# Nanobody variants against acylphosphatase

Target, acylphosphatase: MPTARFIVGGRVQGVCYRASAREQALALGVAGHAVNRRDGSVEVLACGEPAALDALERWLRQGPPAARVDTLSREDLPEQDLHGFHTA

Starting nanobody, numbered sequentially rather than by an antibody scheme: EVQLVESGGGVVQPGGSLRLSCAASGFTLSSYINYWYRQAAGIERELIASIFLNGETSYVDSVKGRFTISRDNSENTMYLQMNSLRAEDTGLYYCAAQEVSSRRIRTYWGQGTLVTVSS

Predicted structure:
């Protein structure tokens, strides 16, 4: 399955951002994880159909209502076979 | 017509409790991610709690153990039970609902209900 890694910067660390990202990913059929990084950013690993990854990227740029997402980078990775979407 | 309407705000002493309600009309709350926010004077709106489609909840650290979010799907209403209230909990409390897995991500907001914690 197509796989991408996103690094999201801004006021994004907290249970609700990662947990909200999981809810969106599950609804899109996207597997992977959302993990807080020490620098205050969130890493999202996403595995799914290209259209689903694009839809998840659109949400990641917006975040929960009134969130401040300042930056987002995307890196396409080799295809992976992942199941479920987890937060850590 | 789509609406979110908060109620239950008021004045309470420190250590007291309040229960806020957020009633939805025009859409099904449990099909959206539901949130509670608060805003103190001069500060940006702060996300404090969420309830997801499957009923799972999450909280920011400052309210964990004191606040409980819940949803009654038969009443199309969500709640915020606030216990052990502190002066710093004073503010305008908003509910919000955000659409899941759409090409268009819609967010609905309530108008807010005021909570004042003072002695």
């Amino acid at each position: 399955m197509p796989t991408a890694r996103f690094i999201v910067g801004g006021r994004v660390q907290g249970v609700c951002y990662r947990a909200s990202a999981r809810e969106q990913a599950l609804a899109l059929g996207v597997a992977g994880h959302a993990v807080n990084r020490r620098d205050g950013s969130v890493e999202v690993l996403a595995c799914g159909e290209p259209a689903a990854l694009d839809a998840l990227e659109r949400w990641l740029r917006q975040g929960p209502p009134a969130a401040r997402v300042d930056t987002l980078s995307r890196e396409d990775l080799p295809e992976q076979d992942l199941h479920g979407f987890h937060t850590a | 017509e789509v609406q979110l309407v908060e109620s239950g705000g008021g004045v309470v002493q420190p250590g007291g409790s309040l229960r806020l309600s957020c009633a939805a009309s025009g859409f099904t709350l449990s099909s959206y991610i539901n949130y509670w926010y608060r805003q103190a004077a001069g500060i940006e709106r702060e996300l404090i709690a969420s309830i997801f489609l499957n009923g799972e909840t999450s909280y920011v650290d400052s309210v964990k153990g004191r606040f409980t979010i819940s949803r009654d799907n038969s009443e199309n209403t969500m709640y915020l039970q606030m216990n052990s209230l502190r002066a710093e909990d004073t503010g305008l409390y908003y509910c919000a609902a955000q659409e899941v897995s759409s090409r268009r991500i819609r967010t609905y907001w309530g108008q807010g209900t005021l909570v004042t914690v003072s002695s």

Every structure and effect described here comes from computation, not from measurement.

## 1. V100L

V100L ranks worse than the starting nanobody, which remains the working design. In the binder's CDR3 loop, Val100 rests against Gln24 on a target helix. The leucine variant cannot be placed reliably, so its contacts are unknown, but the longer side chain may not fit there.

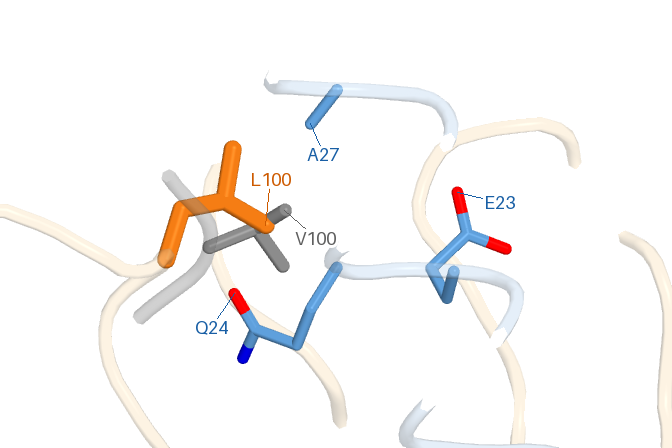
V100L near target Glu23, Gln24 and Ala27, with the old side chain gray, the new one orange and target residues blue. Here and below, any dashes link polar atoms that lie close in one sampled model; the text goes by what most predictions agree on, which may be fewer bonds.

## 2. F52K

F52K is predicted to impair binding severely. Phe52 in CDR2 lies across the target's helical Ala19, Ser20 and Glu23, whereas the variant has no dependable pose. Lysine could in principle pair with Glu23, but a flexible, charged chain probably cannot replace the ring's broad packing surface.

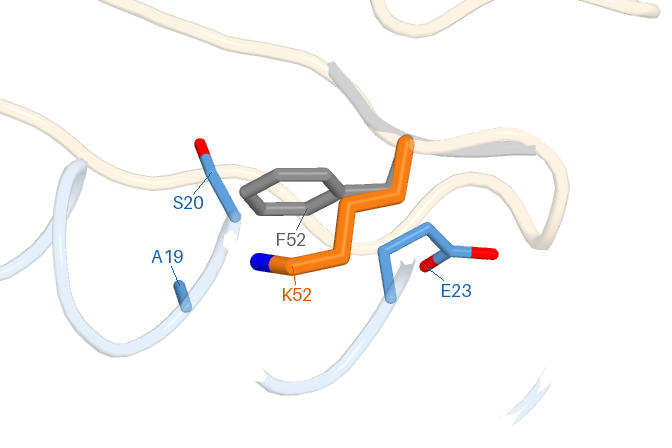
F52K laid onto the earlier design's pose, with target Ala19, Ser20 and Glu23.

## 3. A96L

The calculation strongly disfavors A96L. Ala96, at the base of CDR3, touches Pro65 in a target loop. No trustworthy complex emerges with leucine, which suggests that the space beside the proline holds a methyl group and little more.

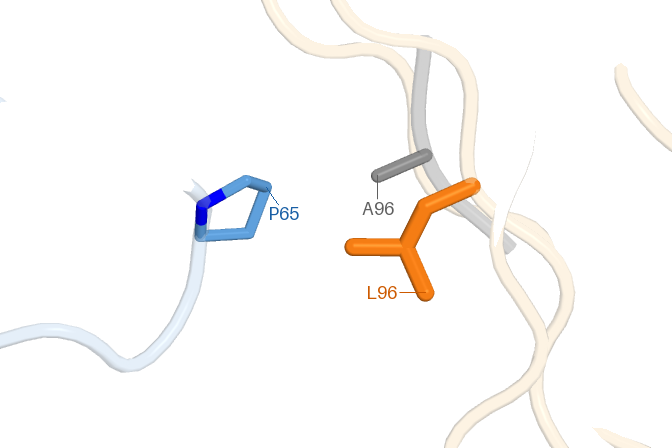
A96L beside target Pro65.

## 4. E99R

The E99R variant is expected to be a weaker binder. Glu99 in CDR3 hydrogen bonds to target Gln24 through its backbone, which arginine could also do. The variant's placement is uncertain, so contacts do not explain the loss; charge reversal may disturb the loop.

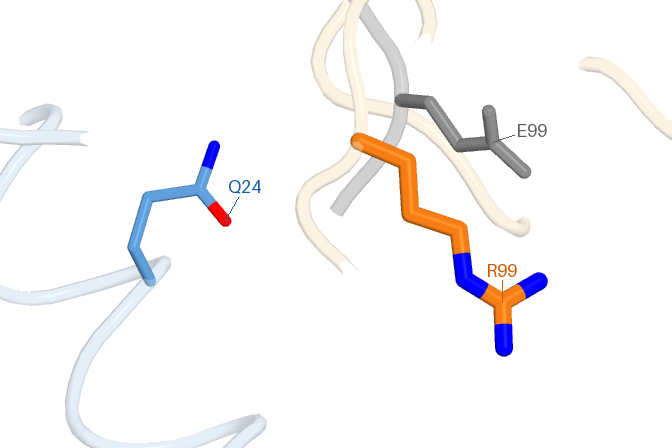
E99R beside target Gln24.

## 5. N54D

N54D ranks far worse. Asn54 in CDR2 only grazes target Glu23, and the variant finds no convincing binding position. Because aspartate has nearly the shape of asparagine, repulsion between its negative charge and Glu23 is a plausible cause.

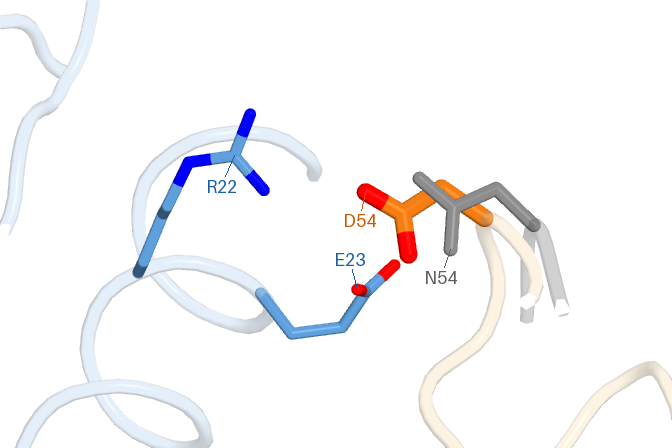
N54D laid onto the earlier design's pose, with target Arg22 and Glu23.

## 6. Q98I

Q98I is predicted to impair binding greatly. Gln98 in CDR3 hydrogen bonds to target Trp59 and the Gly63 backbone while lying against Pro65. The variant's geometry is unresolved, but an isoleucine side chain cannot form these bonds, which likely accounts for the loss.

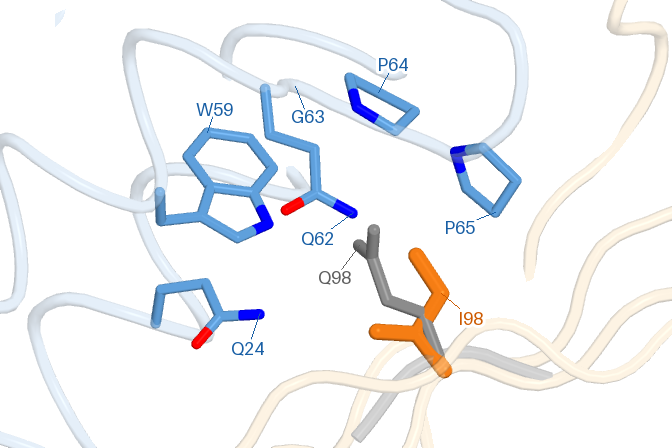
Q98I laid onto the earlier design's pose, with target Trp59, Gly63 and Pro65.

## 7. N54R

N54R is predicted to improve binding and enters the working design. The binder's Asn54 brushes target Glu23, while Arg54 makes no lasting target contact, so direct contacts do not explain the gain. Longer-range attraction to Glu23 would fit both this result and the penalty for aspartate.

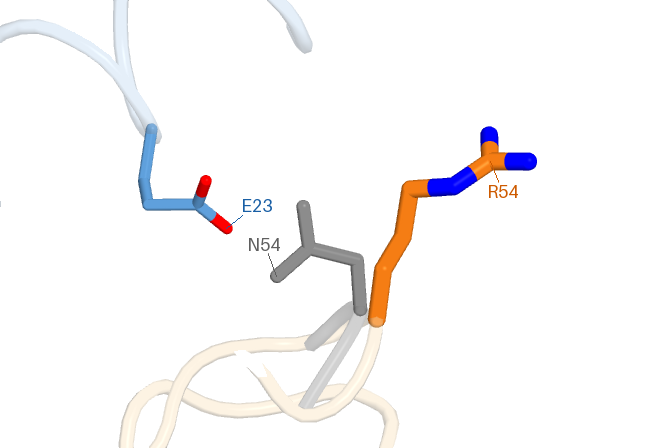
N54R near target Glu23.

## 8. S58D

S58D leaves the ranking essentially unchanged and is not kept. Ser58 in CDR2 hardly reaches target Cys16, whereas Asp58 sits against Cys16 and Ala19. The added packing may be offset by placing a charge on nonpolar surface, or by binder Arg103 now approaching the like-charged target Arg58.

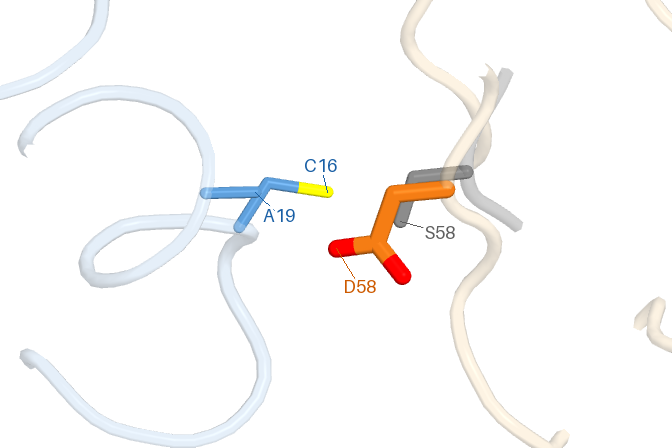
S58D beside target Cys16 and Ala19.

## 9. S101G

S101G is favored by the calculation and is carried forward. In the working design, CDR3 Ser101 only skims target Gln24 and Leu28. Gly101 makes a backbone hydrogen bond to Gln24, as serine does in the starting nanobody. Glycine's small size and flexibility may help the loop settle against the helix.

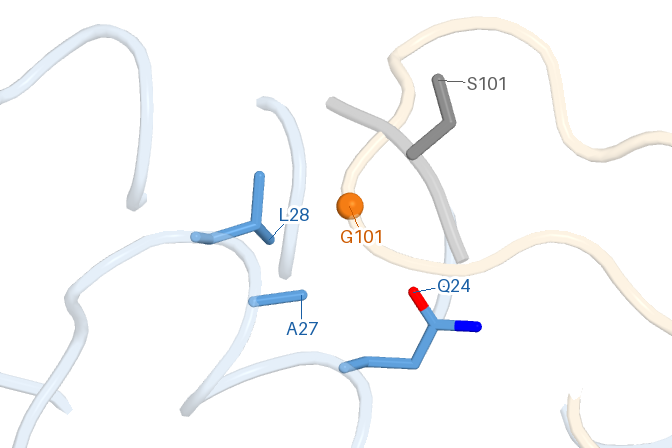
S101G with target Gln24, Ala27 and Leu28.

## 10. S102D

With S102D, the nanobody ranks worse. Ser102 in CDR3 lightly touches target Leu28, and Asp102 holds no consistent contact, although binder Phe52 gains packing against target Ser20. These small shifts give no clear explanation; a carboxylate may be poorly suited near leucine.

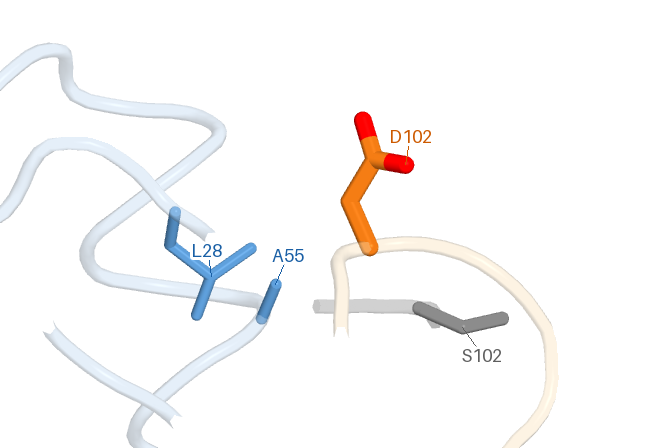
S102D near target Leu28 and Ala55.

## 11. S58I

S58I is expected to give a stronger binder and joins the working design. Ile58 packs against target Cys16, which serine scarcely reaches. Binder Phe52 now meets Cys16 too, and framework Tyr37 reaches target Ala66. Since aspartate also packs here without benefit, the nonpolar character of isoleucine probably matters.

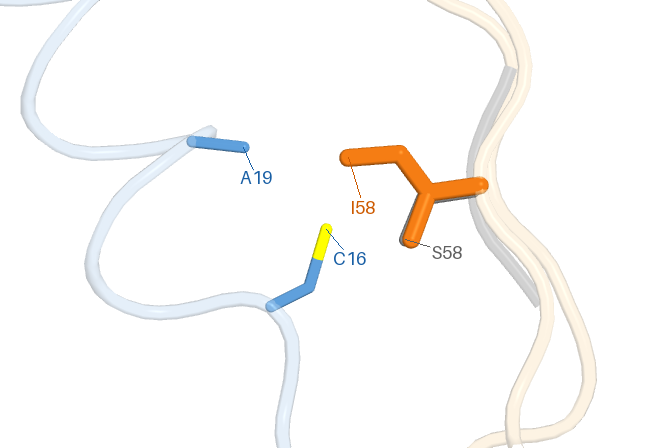
S58I beside target Cys16 and Ala19.

## 12. G101I

G101I is disfavored, so glycine stays. Ile101 trades the backbone hydrogen bond to target Gln24 for packing against Ala27, and framework Trp109 loses touch with target Ala66. A salt bridge from binder Glu56 to target Arg22 and a backbone hydrogen bond from binder Ile105 to target Gln62 appear but do not seem to compensate. Bulk here may displace CDR3.

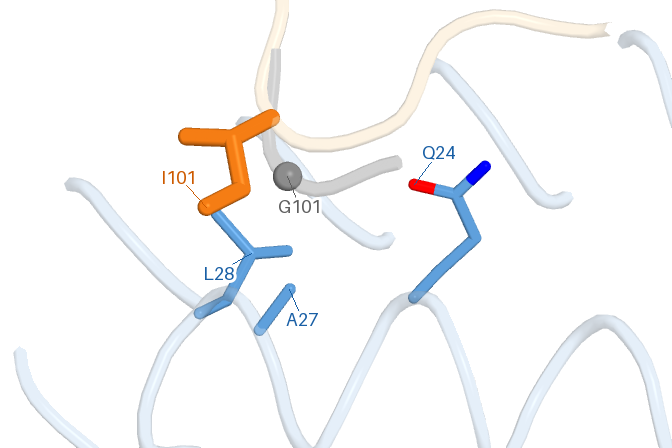
G101I with target Gln24, Ala27 and Leu28.

## 13. L53H

L53H is predicted to impair binding. In CDR2, His53 hydrogen bonds to target Glu23, which Leu53 only brushes, but the neighboring Phe52 loses contact with target Cys16. A hydrogen bond that competes with water may be worth less than that packing.

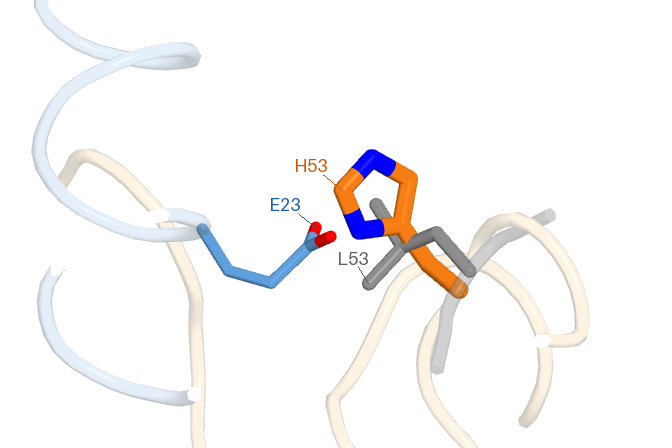
L53H beside target Glu23.

## 14. Q98I

Q98I, now made in the updated working design, again ranks far worse. This time contacts can be assigned: Ile98 lies against target Trp59 and Pro65, but the hydrogen bonds to Trp59 and Gly63 are gone. Binder Thr107 gains one to target Gln62 without rescuing the variant, suggesting that glutamine's particular polar contacts matter.

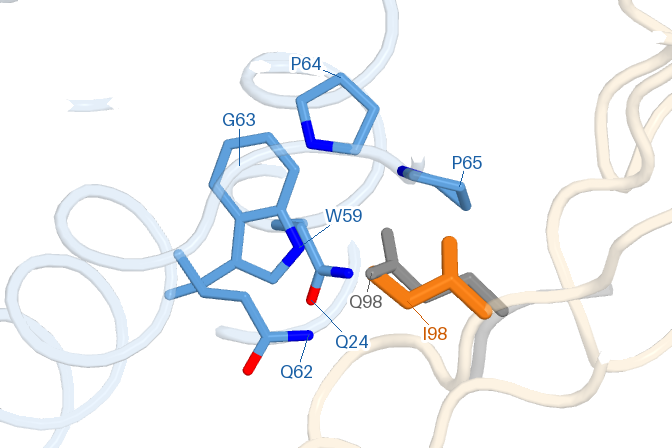
Q98I with target Trp59, Gln62, Gly63 and Pro65.

## 15. I105N

I105N ranks about level with the working design and is not adopted. Ile105 in CDR3 lies against target Arg58, Trp59 and Gln62. Asn105 keeps the Trp59 packing and hydrogen bonds through its backbone to Gln62, while binder Glu56 gains a salt bridge to target Arg22. Polar gains may balance the lost packing.

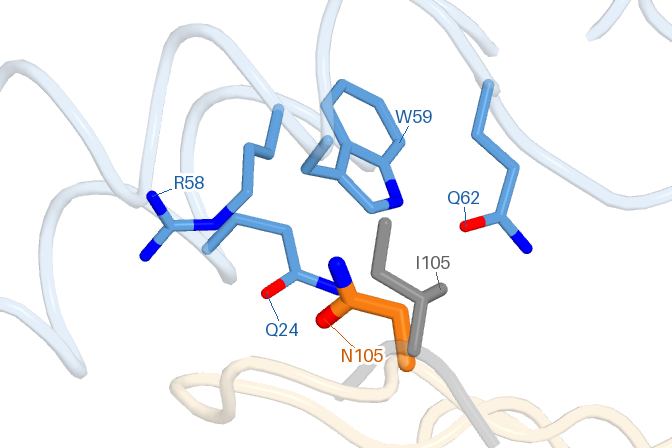
I105N with target Arg58, Trp59 and Gln62.

## 16. R103D

R103D makes no appreciable difference to predicted binding, and arginine is retained. Arg103 in CDR3 has only marginal contact with target Ala51 and Arg58, whereas Asp103 forms a salt bridge with that arginine. The cost of stripping water from the charges may cancel their attraction.

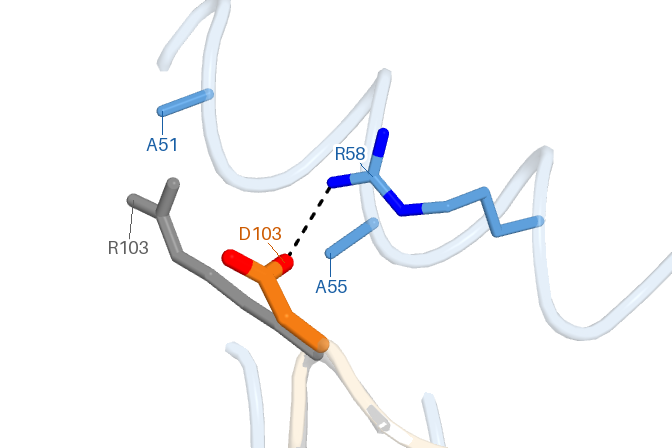
R103D near target Ala51, Ala55 and Arg58.

## 17. I33W

The I33W variant is expected to be a much weaker binder and is dropped. Ile33 in CDR1 fits against target Ser20 and Glu23. With tryptophan there is no reliable arrangement of the complex, possibly because the large ring crowds the helix.

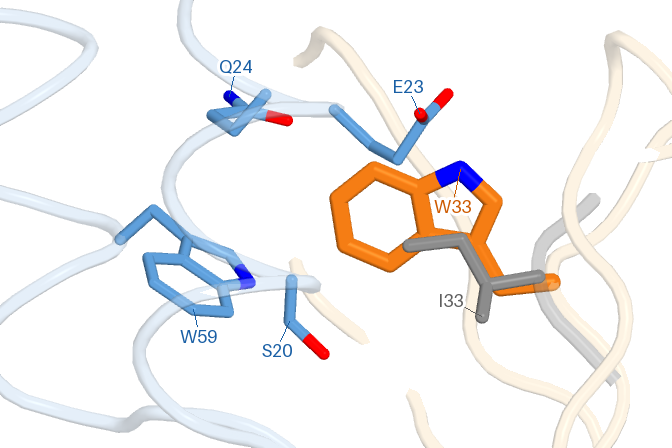
I33W with target Ser20, Glu23, Gln24 and Trp59.

## Final design and target preferences

The best design, N54R+S58I+S101G, ranks far better than the start, and its interface is predicted with moderate confidence.

Final sequence: EVQLVESGGGVVQPGGSLRLSCAASGFTLSSYINYWYRQAAGIERELIASIFLRGETIYVDSVKGRFTISRDNSENTMYLQMNSLRAEDTGLYYCAAQEVGSRRIRTYWGQGTLVTVSS

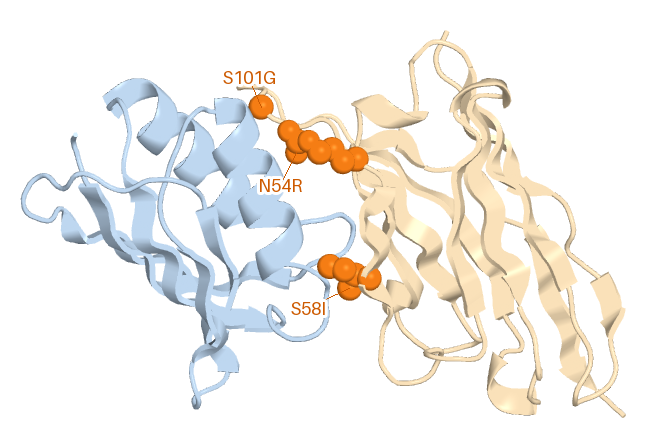
The final complex, target pale blue and binder pale orange, with side chains that differ from the start as orange spheres.

The predictions favor a binder that surrounds target Pro65 with aromatic Tyr35, Tyr37 and Trp109, together with Thr107 and a small Ala96. Beside them, they favor glutamine at 98, hydrogen bonding to target Trp59 and Gly63. Framework Glu44 adds a salt bridge to target Arg11, though it is untested, like those aromatics and Thr107.

Along the target helix from Ala19 to Ala27, the preferred binder residues are aromatic Phe52, compact hydrophobic Ile33 and Val100, and glycine at 101, with the backbones of Glu99 and Gly101 bonding to target Gln24. A nonpolar side chain at binder position 58 suits target Cys16, and positive charge is favored at binder position 54, near target Glu23.

The predictions argue against extra bulk at binder positions 33, 96, 100 and 101, aspartate at 54 or 102, lysine at 52, histidine at 53, isoleucine at 98 and arginine at 99. A new hydrogen bond or salt bridge alone does not ensure a better rank, especially when existing packing is lost.